The target is very short patch repair endonuclease.

Target sequence: MADNHNSETRSRNMRAIKSSDTSIEKKVEKIIQGLGVSYRKQVADLPGKPDFVIDEYKAILFVHGCFWHGHKCYMFNPPATRREFWLKKIKYNINRDNAVINTLLDLDWKILIIWGCSLNGKYKLSDRDLSERIEEWLCEDYLCVEIDYKGIHQVYF

Starting binder: MNLEELREELKELFKDFYRRRDEDDLKEFFQETMDKVYKKLEKFGFDDEEIFDLMKEIMDEALEEYEEEEEERRR

A model of the two together, with the target as the first chain:
Amino acid sequence: MADNHNSETRSRNMRAIKSSDTSIEKKVEKIIQGLGVSYRKQVADLPGKPDFVIDEYKAILFVHGCFWHGHKCYMFNPPATRREFWLKKIKYNINRDNAVINTLLDLDWKILIIWGCSLNGKYKLSDRDLSERIEEWLCEDYLCVEIDYKGIHQVYF
Amino acid sequence: MNLEELREELKELFKDFYRRRDEDDLKEFFQETMDKVYKKLEKFGFDDEEIFDLMKEIMDEALEEYEEEEEERRR
């Protein structure tokens, strides 16, 4: 029988080792830098630990991988094996994401969700398109929007 | 096999997926890749919660490396 203490220690160490931004977060950061706005990253003291916060506009950006956050697009292909496990975890993530968004909206934040399908893969948007859509959102009164491979859309709760 | 060797093996499996994803219609290949990676992590001793988080991290590392390799290839 495996040593349970070593397994728990190994698991905690694996989680603690991972501290770098995701590939798609790094892409979004470069775009935001090009817009010339001041921003904070990985803001742990706000609900959902937003990936980016632009205080000047009271704006929050979340950068979500489509599979992991349950975005219903061509990239959402849950495995056939252990499918109930995958769908349960993804549904939990969706419910948590929605609760976080609602809490932040109640605190008068404006929110943008940028989906991975706009950032990588066959149908990704160009850096110019992404920059223009983010700037449009910052300058308009849309409170909750998302960007996916099809472009920018308002999110209604 | 140690943990670092395992992570590199799993990263290569995801990079194989990314190399072929842009060739269209690889839904089943993604599912097979995810199942294979899951089984290897489970066999190593991780629980379901740990496996979910590790796969997310390893898959992201693989995407970053794949894209860096693609940029070098296009030069």

All structures and outcomes here are model predictions, untested by experiment.

The first round puts leucine in place of the binder's Phe30 and aspartate in place of Glu67. Phe30 rests against the target's Phe67 and Asn77, while Glu67 hydrogen-bonds to its Ser23 and forms a salt bridge with its Lys27. The predicted verdict is neutral, so the starting design remains the reference, the best design so far and the basis for each new round.

Leu30 shifts to the target's Met75 and Phe76, and Asp67 hydrogen-bonds to its Ser23 and Asn120. The new contacts may roughly replace the old.

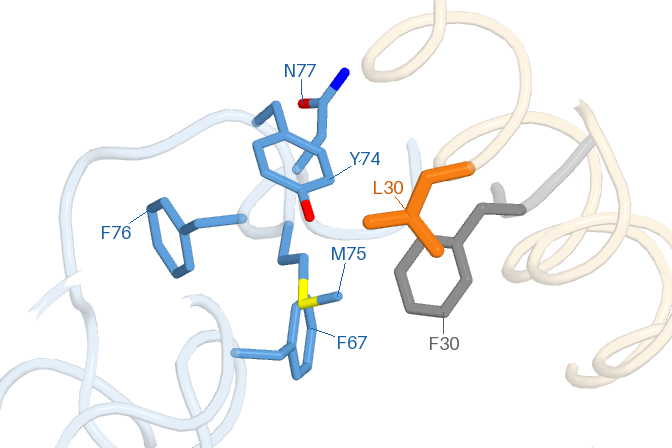
Leucine (orange) in place of Phe30 (gray), with the target's Phe67, Met75, Phe76 and Asn77 in blue. These views use one predicted model apiece and draw its polar contacts as dashes; some don't hold up in repeat predictions, and the text doesn't count them.

Next come aspartate in place of Glu50, which touches the target's Ser11, and isoleucine in place of Asp60, which meets its Thr22 and hydrogen-bonds to its Ser23 backbone. With both, engagement is predicted to be impaired. Asp50 finds a salt bridge with target Arg10, but isoleucine's side chain cannot keep the backbone bond. That may be the cost, although the substitutions are not tried separately.

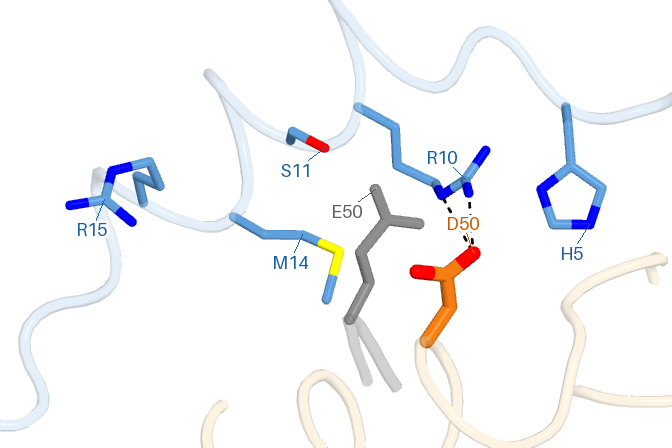
Aspartate in place of Glu50, near target Arg10, Ser11 and Met14.

Round three tries isoleucine in place of Lys56, which lies against target Trp68, and aspartate in place of Glu64, which pairs with target Lys26. The computed outcome, compared with the reference, is a large loss. Ile56 still touches Trp68, but the shorter Asp64 leaves Lys26 for target Ser23, and the binder's Asp60 loses its hold there. This reshuffling may contribute, as may removing the lysine.

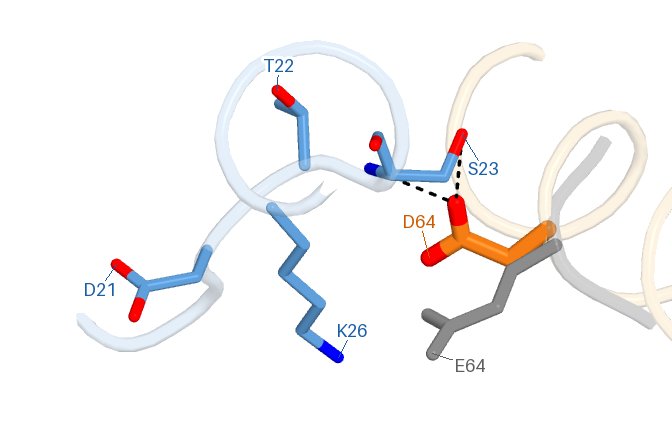
Aspartate in place of Glu64, near target Thr22, Ser23 and Lys26.

Round four puts leucine in place of Glu67, the partner of the target's Ser23 and Lys27. The modelled interface is worse than the reference's. Leucine makes no lasting contact with the target, so it apparently surrenders a hydrogen bond and a salt bridge without packing in return.

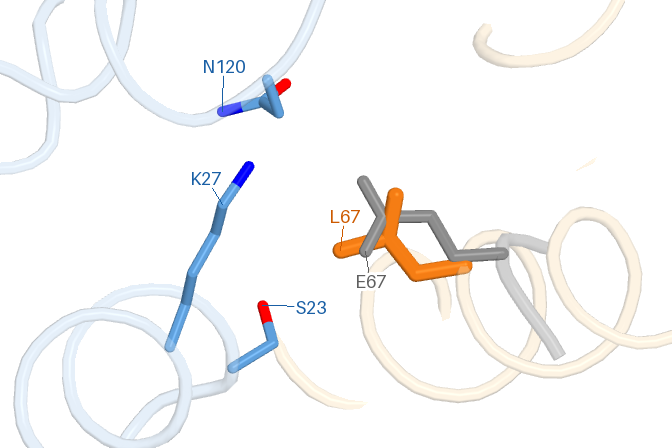
Leucine in place of Glu67, near target Ser23, Lys27 and Asn120.

Then comes tryptophan in place of Met55, a third-helix residue that leans on target Trp86. This variant is predicted to associate far less readily than the reference. The new ring reaches target Pro79 as well as Trp86, but the binder's Lys27, Phe30 and Gln31 all lose contacts. Its bulk probably unsettles the neighboring second helix.

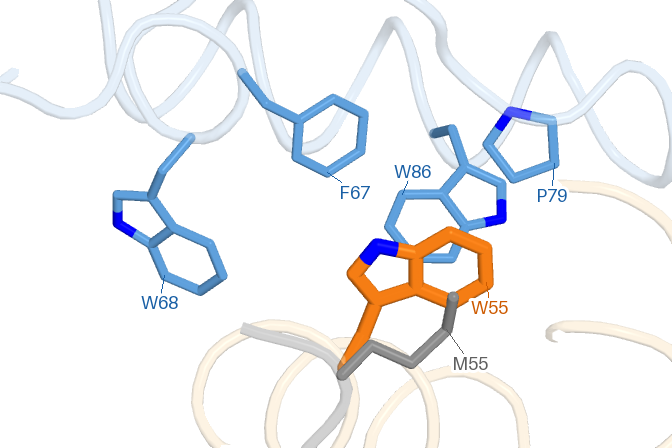
Tryptophan in place of Met55, among target Phe67, Trp68, Pro79 and Trp86.

Round six tests isoleucine in place of Gln31, which hydrogen-bonds to the target's Pro78 backbone and touches its Pro79. The predicted verdict is a loss. Isoleucine settles against target Asn77 instead. With no side-chain amide, it cannot make the backbone bond that likely helps position this target loop.

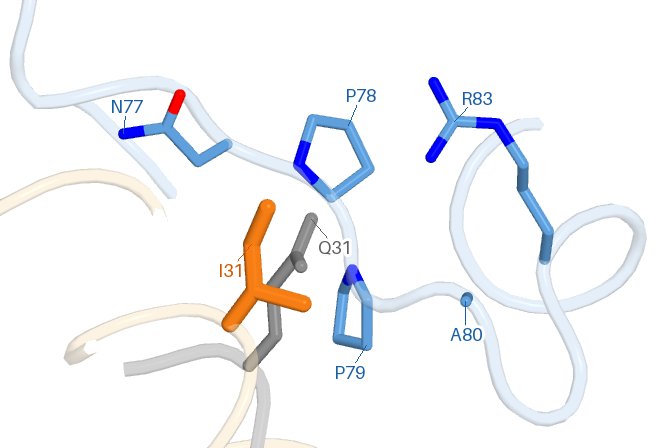
Isoleucine in place of Gln31, beside target Asn77, Pro78 and Pro79.

One helical turn away, the next substitution is valine in place of Lys27, which touches target Asn77. Engagement is expected to suffer. Valine still touches Asn77, so the contacts do not explain the result, though valine's generally poor fit in helices could matter.

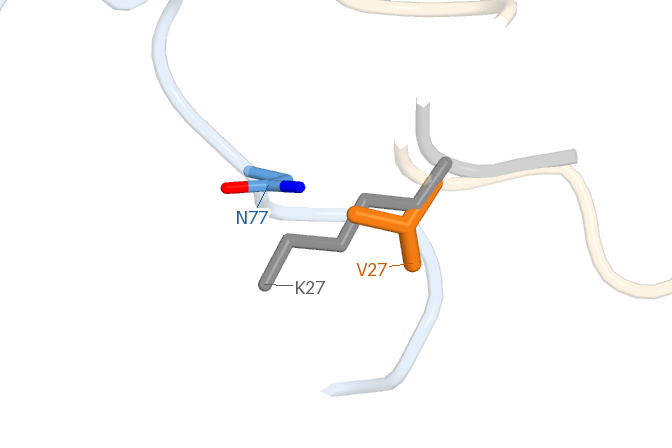
Valine in place of Lys27, beside target Asn77.

Round eight puts asparagine in place of Asp35, which sits against the target's Pro79 and Thr81 and hydrogen-bonds to the latter. Against the reference, the predicted outcome is a wash. Asparagine bonds to the Thr81 backbone, suggesting that hydrogen bonding matters more here than negative charge.

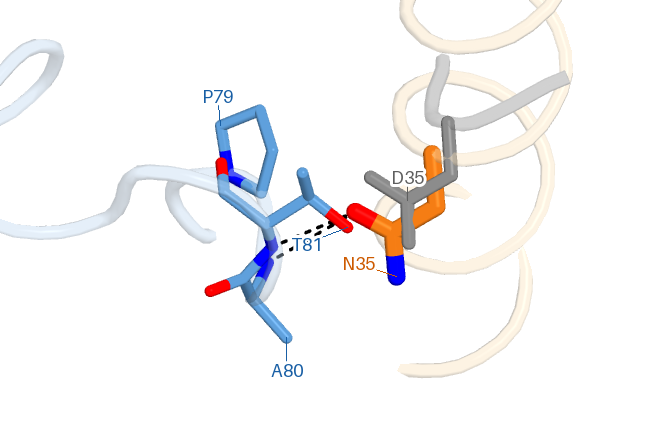
Asparagine in place of Asp35, beside target Pro79, Ala80 and Thr81.

Round nine combines asparagine in place of Phe52 with arginine in place of Asp60. Phe52 nestles among the target's Trp68, Phe85, Trp86 and Lys89, while Asp60 meets its Thr22 and Ser23. The computed interface is far worse than the reference's. Asn52 loses Trp68, Arg60 loses Ser23, and the salt bridge from Glu64 to target Lys26 disappears. Both aromatic packing and polar anchoring probably suffer.

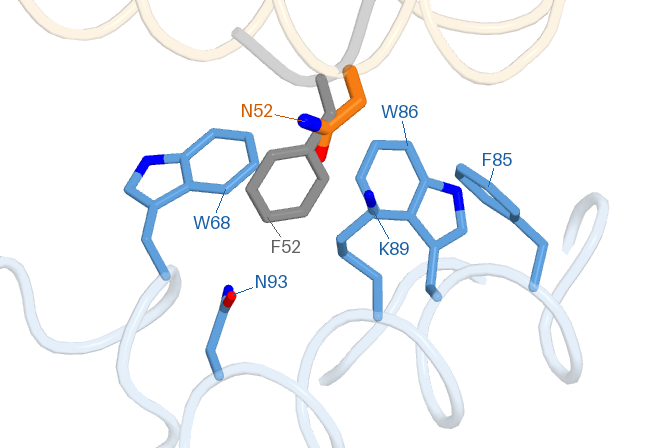
Asparagine in place of Phe52, among target Trp68, Phe85, Trp86 and Lys89.

Round ten tries aspartate in place of Glu49, which forms a salt bridge with target Lys89 from the start of the third helix. The variant is predicted to associate more readily, and it becomes the reference, carrying Asp49 forward. The same salt bridge persists. A shorter side chain may have less freedom to lose on pairing, but the contacts offer no clear explanation.

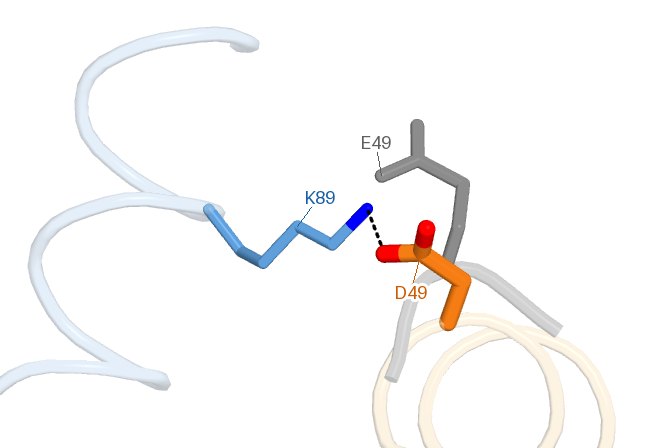
Aspartate in place of Glu49, beside target Lys89.

On this background comes aspartate in place of Phe52, the ring surrounded by the target's Trp68, Phe85, Trp86 and Lys89. The predicted verdict is a large loss. No reliable binding arrangement emerges, so new contacts cannot be assigned. A small, charged group is probably a poor match for this largely aromatic pocket, even with a lysine nearby.

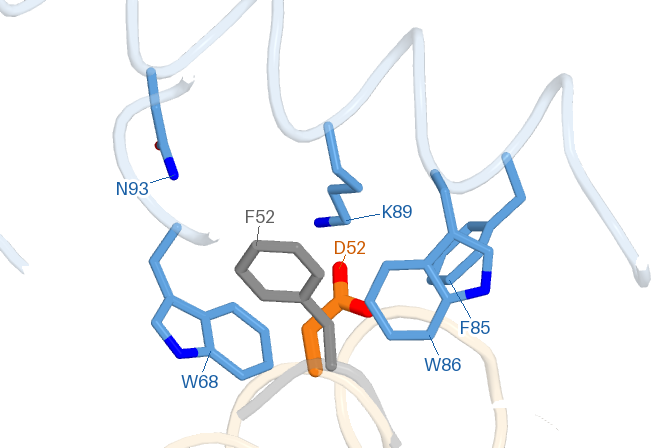
Aspartate in place of Phe52, overlaid on the earlier design's pose, with target Trp68, Phe85, Trp86 and Lys89.

Round twelve puts phenylalanine in place of Leu54, which in the current reference touches target Ile17. Engagement is expected to be preserved, and the reference stays. The ring touches target Ala16 as well as Ile17, while the binder's Asp35 and Tyr38 lose some packing. The site seems to tolerate extra bulk without rewarding it.

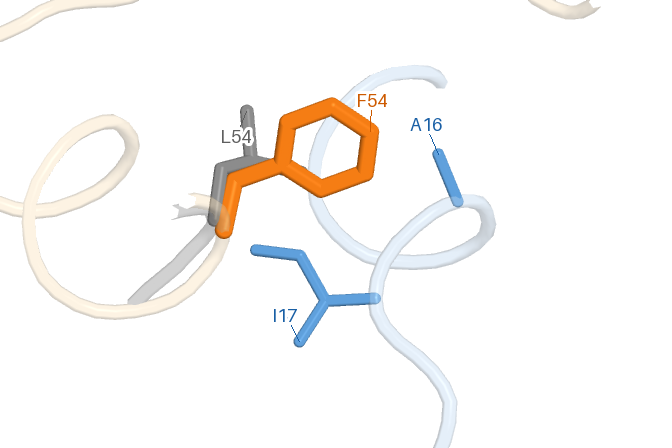
Phenylalanine in place of Leu54, beside target Ala16 and Ile17.

Next is methionine in place of Lys56, the neighbor of target Trp68. The computed outcome relative to the reference is a loss. Methionine keeps that contact, but the binder's Phe17 and Leu26 lose their packing on the target loop from Tyr74 to Phe76. Touching Trp68 is apparently only part of what lysine contributes.

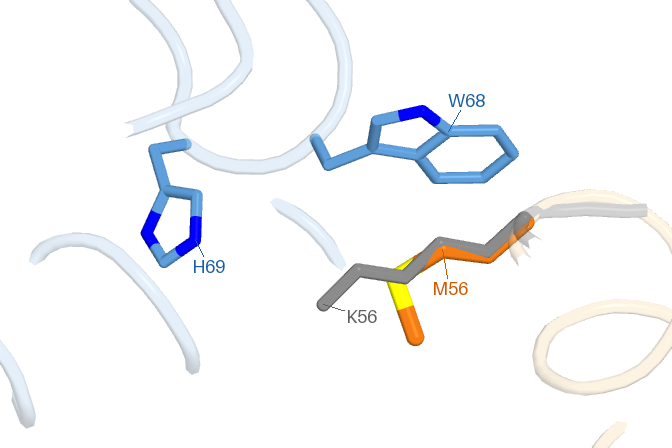
Methionine in place of Lys56, near target Trp68 and His69.

Round fourteen pairs alanine in place of Asp22, a loop residue touching target Lys122, with isoleucine in place of Met59, which meets target Trp68 and Phe76. The modelled interface is far worse than the reference's. Neither new residue keeps a stable contact, and the binder's Phe17 and Leu26 again lose packing. Methionine's reach may be important, though the pair cannot establish that.

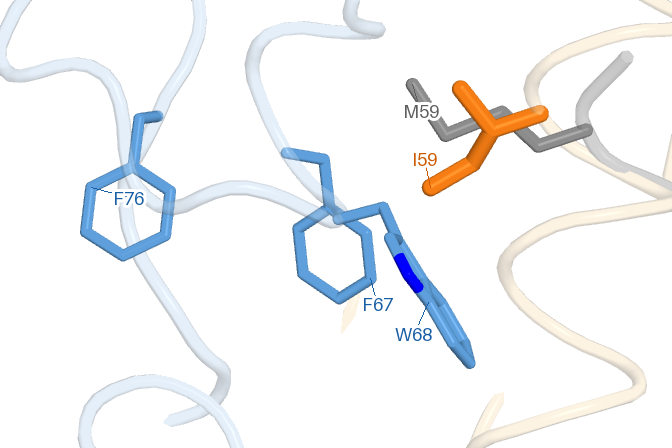
Isoleucine in place of Met59, near target Phe67, Trp68 and Phe76.

Round fifteen brings glycine in place of Phe52, in the aromatic pocket, and alanine in place of Leu63, which touches target Ser23 and Asn120. The variant is predicted to associate far less readily. Gly52 hardly meets the pocket, Ala63 only grazes Ser23, and the binder's Asp49 loses its salt bridge. Lost packing is a likely cause, and glycine may also loosen the helix.

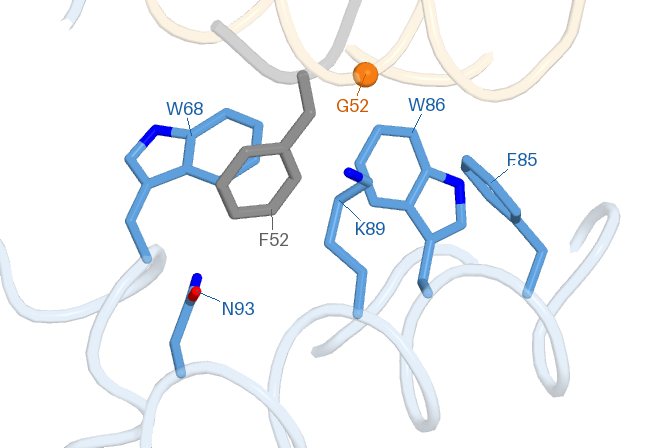
Glycine in place of Phe52, among target Trp68, Phe85, Trp86 and Lys89.

The next substitution is methionine in place of Tyr38, which lies against the target's Arg82 and Trp86 and hydrogen-bonds to the arginine. The predicted verdict is neutral, so tyrosine stays. Methionine keeps both neighbors and adds target Pro79 and Thr81, perhaps offsetting the missing bond with broader packing.

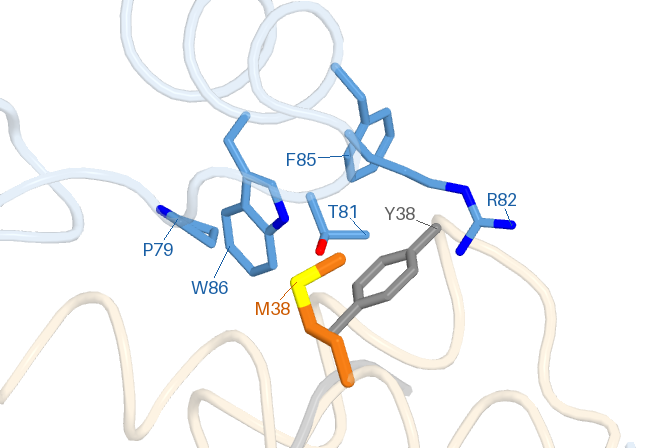
Methionine in place of Tyr38, near target Pro79, Thr81, Arg82 and Trp86.

Round seventeen puts glycine in place of Asp47, a loop residue with no regular target partner, and phenylalanine in place of Glu67, which bonds to target Ser23 and Lys27. Engagement is predicted to be enhanced, and both substitutions enter the reference.

Gly47 makes no lasting contact either, but the new ring spreads across the target's Ser23, Ile24, Lys27 and Asn120. A broad aromatic face may supply the packing that leucine could not. Still, glycine could help the loop turn, so neither substitution can take sole credit.

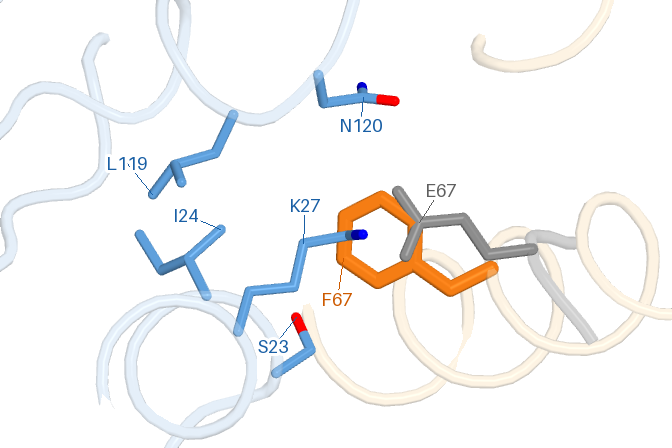
Phenylalanine in place of Glu67, among target Ser23, Ile24, Lys27 and Asn120.

Round eighteen tries tyrosine in place of the pocket residue Phe52 and arginine in place of Lys56, both of which touch target Trp68. Against the new reference, the computed outcome is a loss. Both keep their packing, and Tyr52 hydrogen-bonds to target Asn93 and Arg56 to target His69. However, the binder loses contacts with the target's Met75 and Phe76. The added bonds may not repay that loss or the cost of stripping water from polar groups.

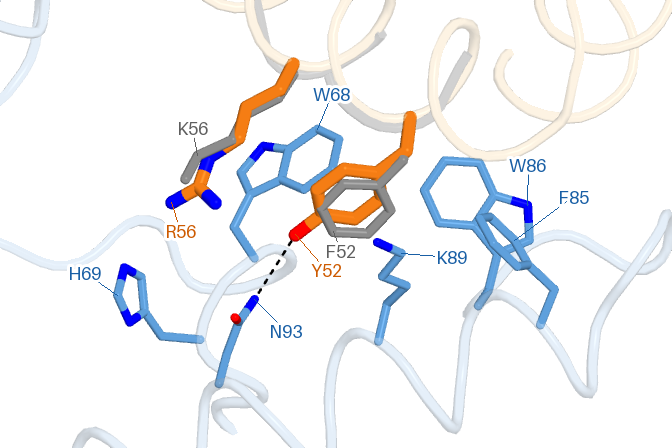
Tyrosine in place of Phe52 and arginine in place of Lys56, near target Trp68, His69, Trp86 and Asn93.

Round nineteen puts glutamine in place of Glu57, which only brushes the target's Met14, Ile17 and Lys18. The modelled interface is about equal to the reference's, so the substitution is not kept. Glutamine hydrogen-bonds to the target's Ala16 backbone and rests against Ile17 and Lys18, contacts that seem to add little.

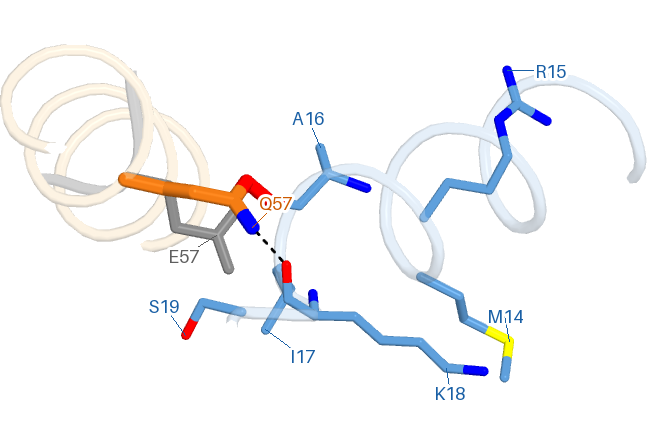
Glutamine in place of Glu57, near target Ala16, Ile17 and Lys18.

The best design overall comes from round seventeen, with aspartate in place of Glu49, glycine in place of Asp47 and phenylalanine in place of Glu67. It is predicted to bind far better than the start, with a confidently modelled interface.

Final binder: MNLEELREELKELFKDFYRRRDEDDLKEFFQETMDKVYKKLEKFGFGDDEIFDLMKEIMDEALEEYFEEEEERRR

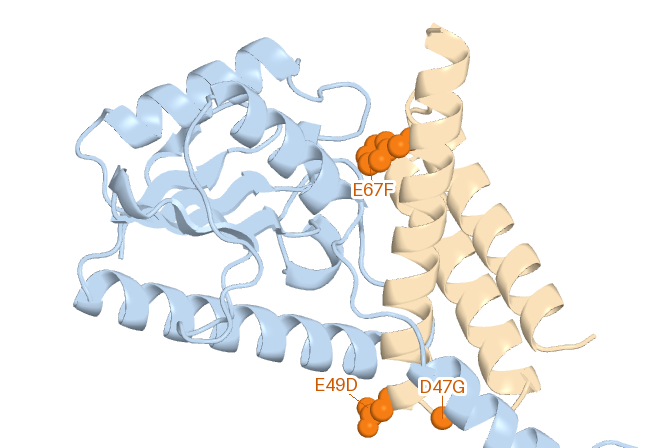
The whole final complex, with the target pale blue, the binder pale orange and the substitutions at 47, 49 and 67 as orange spheres.

Above all, the predictions favor a binder that fits the target's aromatic patch around Trp68, Phe85 and Trp86. That means phenylalanine at binder position 52, flexible methionine at 55 and probably 59, and lysine at 56. The binder's Met34, never varied, also lines this patch, and position 38 accepts tyrosine or methionine.

Around that core, the models favor keeping the binder's Lys27, with hydrogen-bonding side chains at 31 and 35 for the target's Pro78 to Thr81 loop. They prefer a short acid at 49, facing target Lys89. Asp60 and Glu64 appear worth keeping for the target's Ser23 and Lys26, though both change only in paired substitutions. Binder position 67 seems to need sustained contact, either polar or aromatic, and does best as phenylalanine alongside Gly47.

The predictions argue against small or charged residues at 52, tryptophan's bulk at 55, and swapping a polar anchor for an aliphatic side chain that offers little packing in return. An extra contact is no guarantee of improvement, especially when others slip away elsewhere.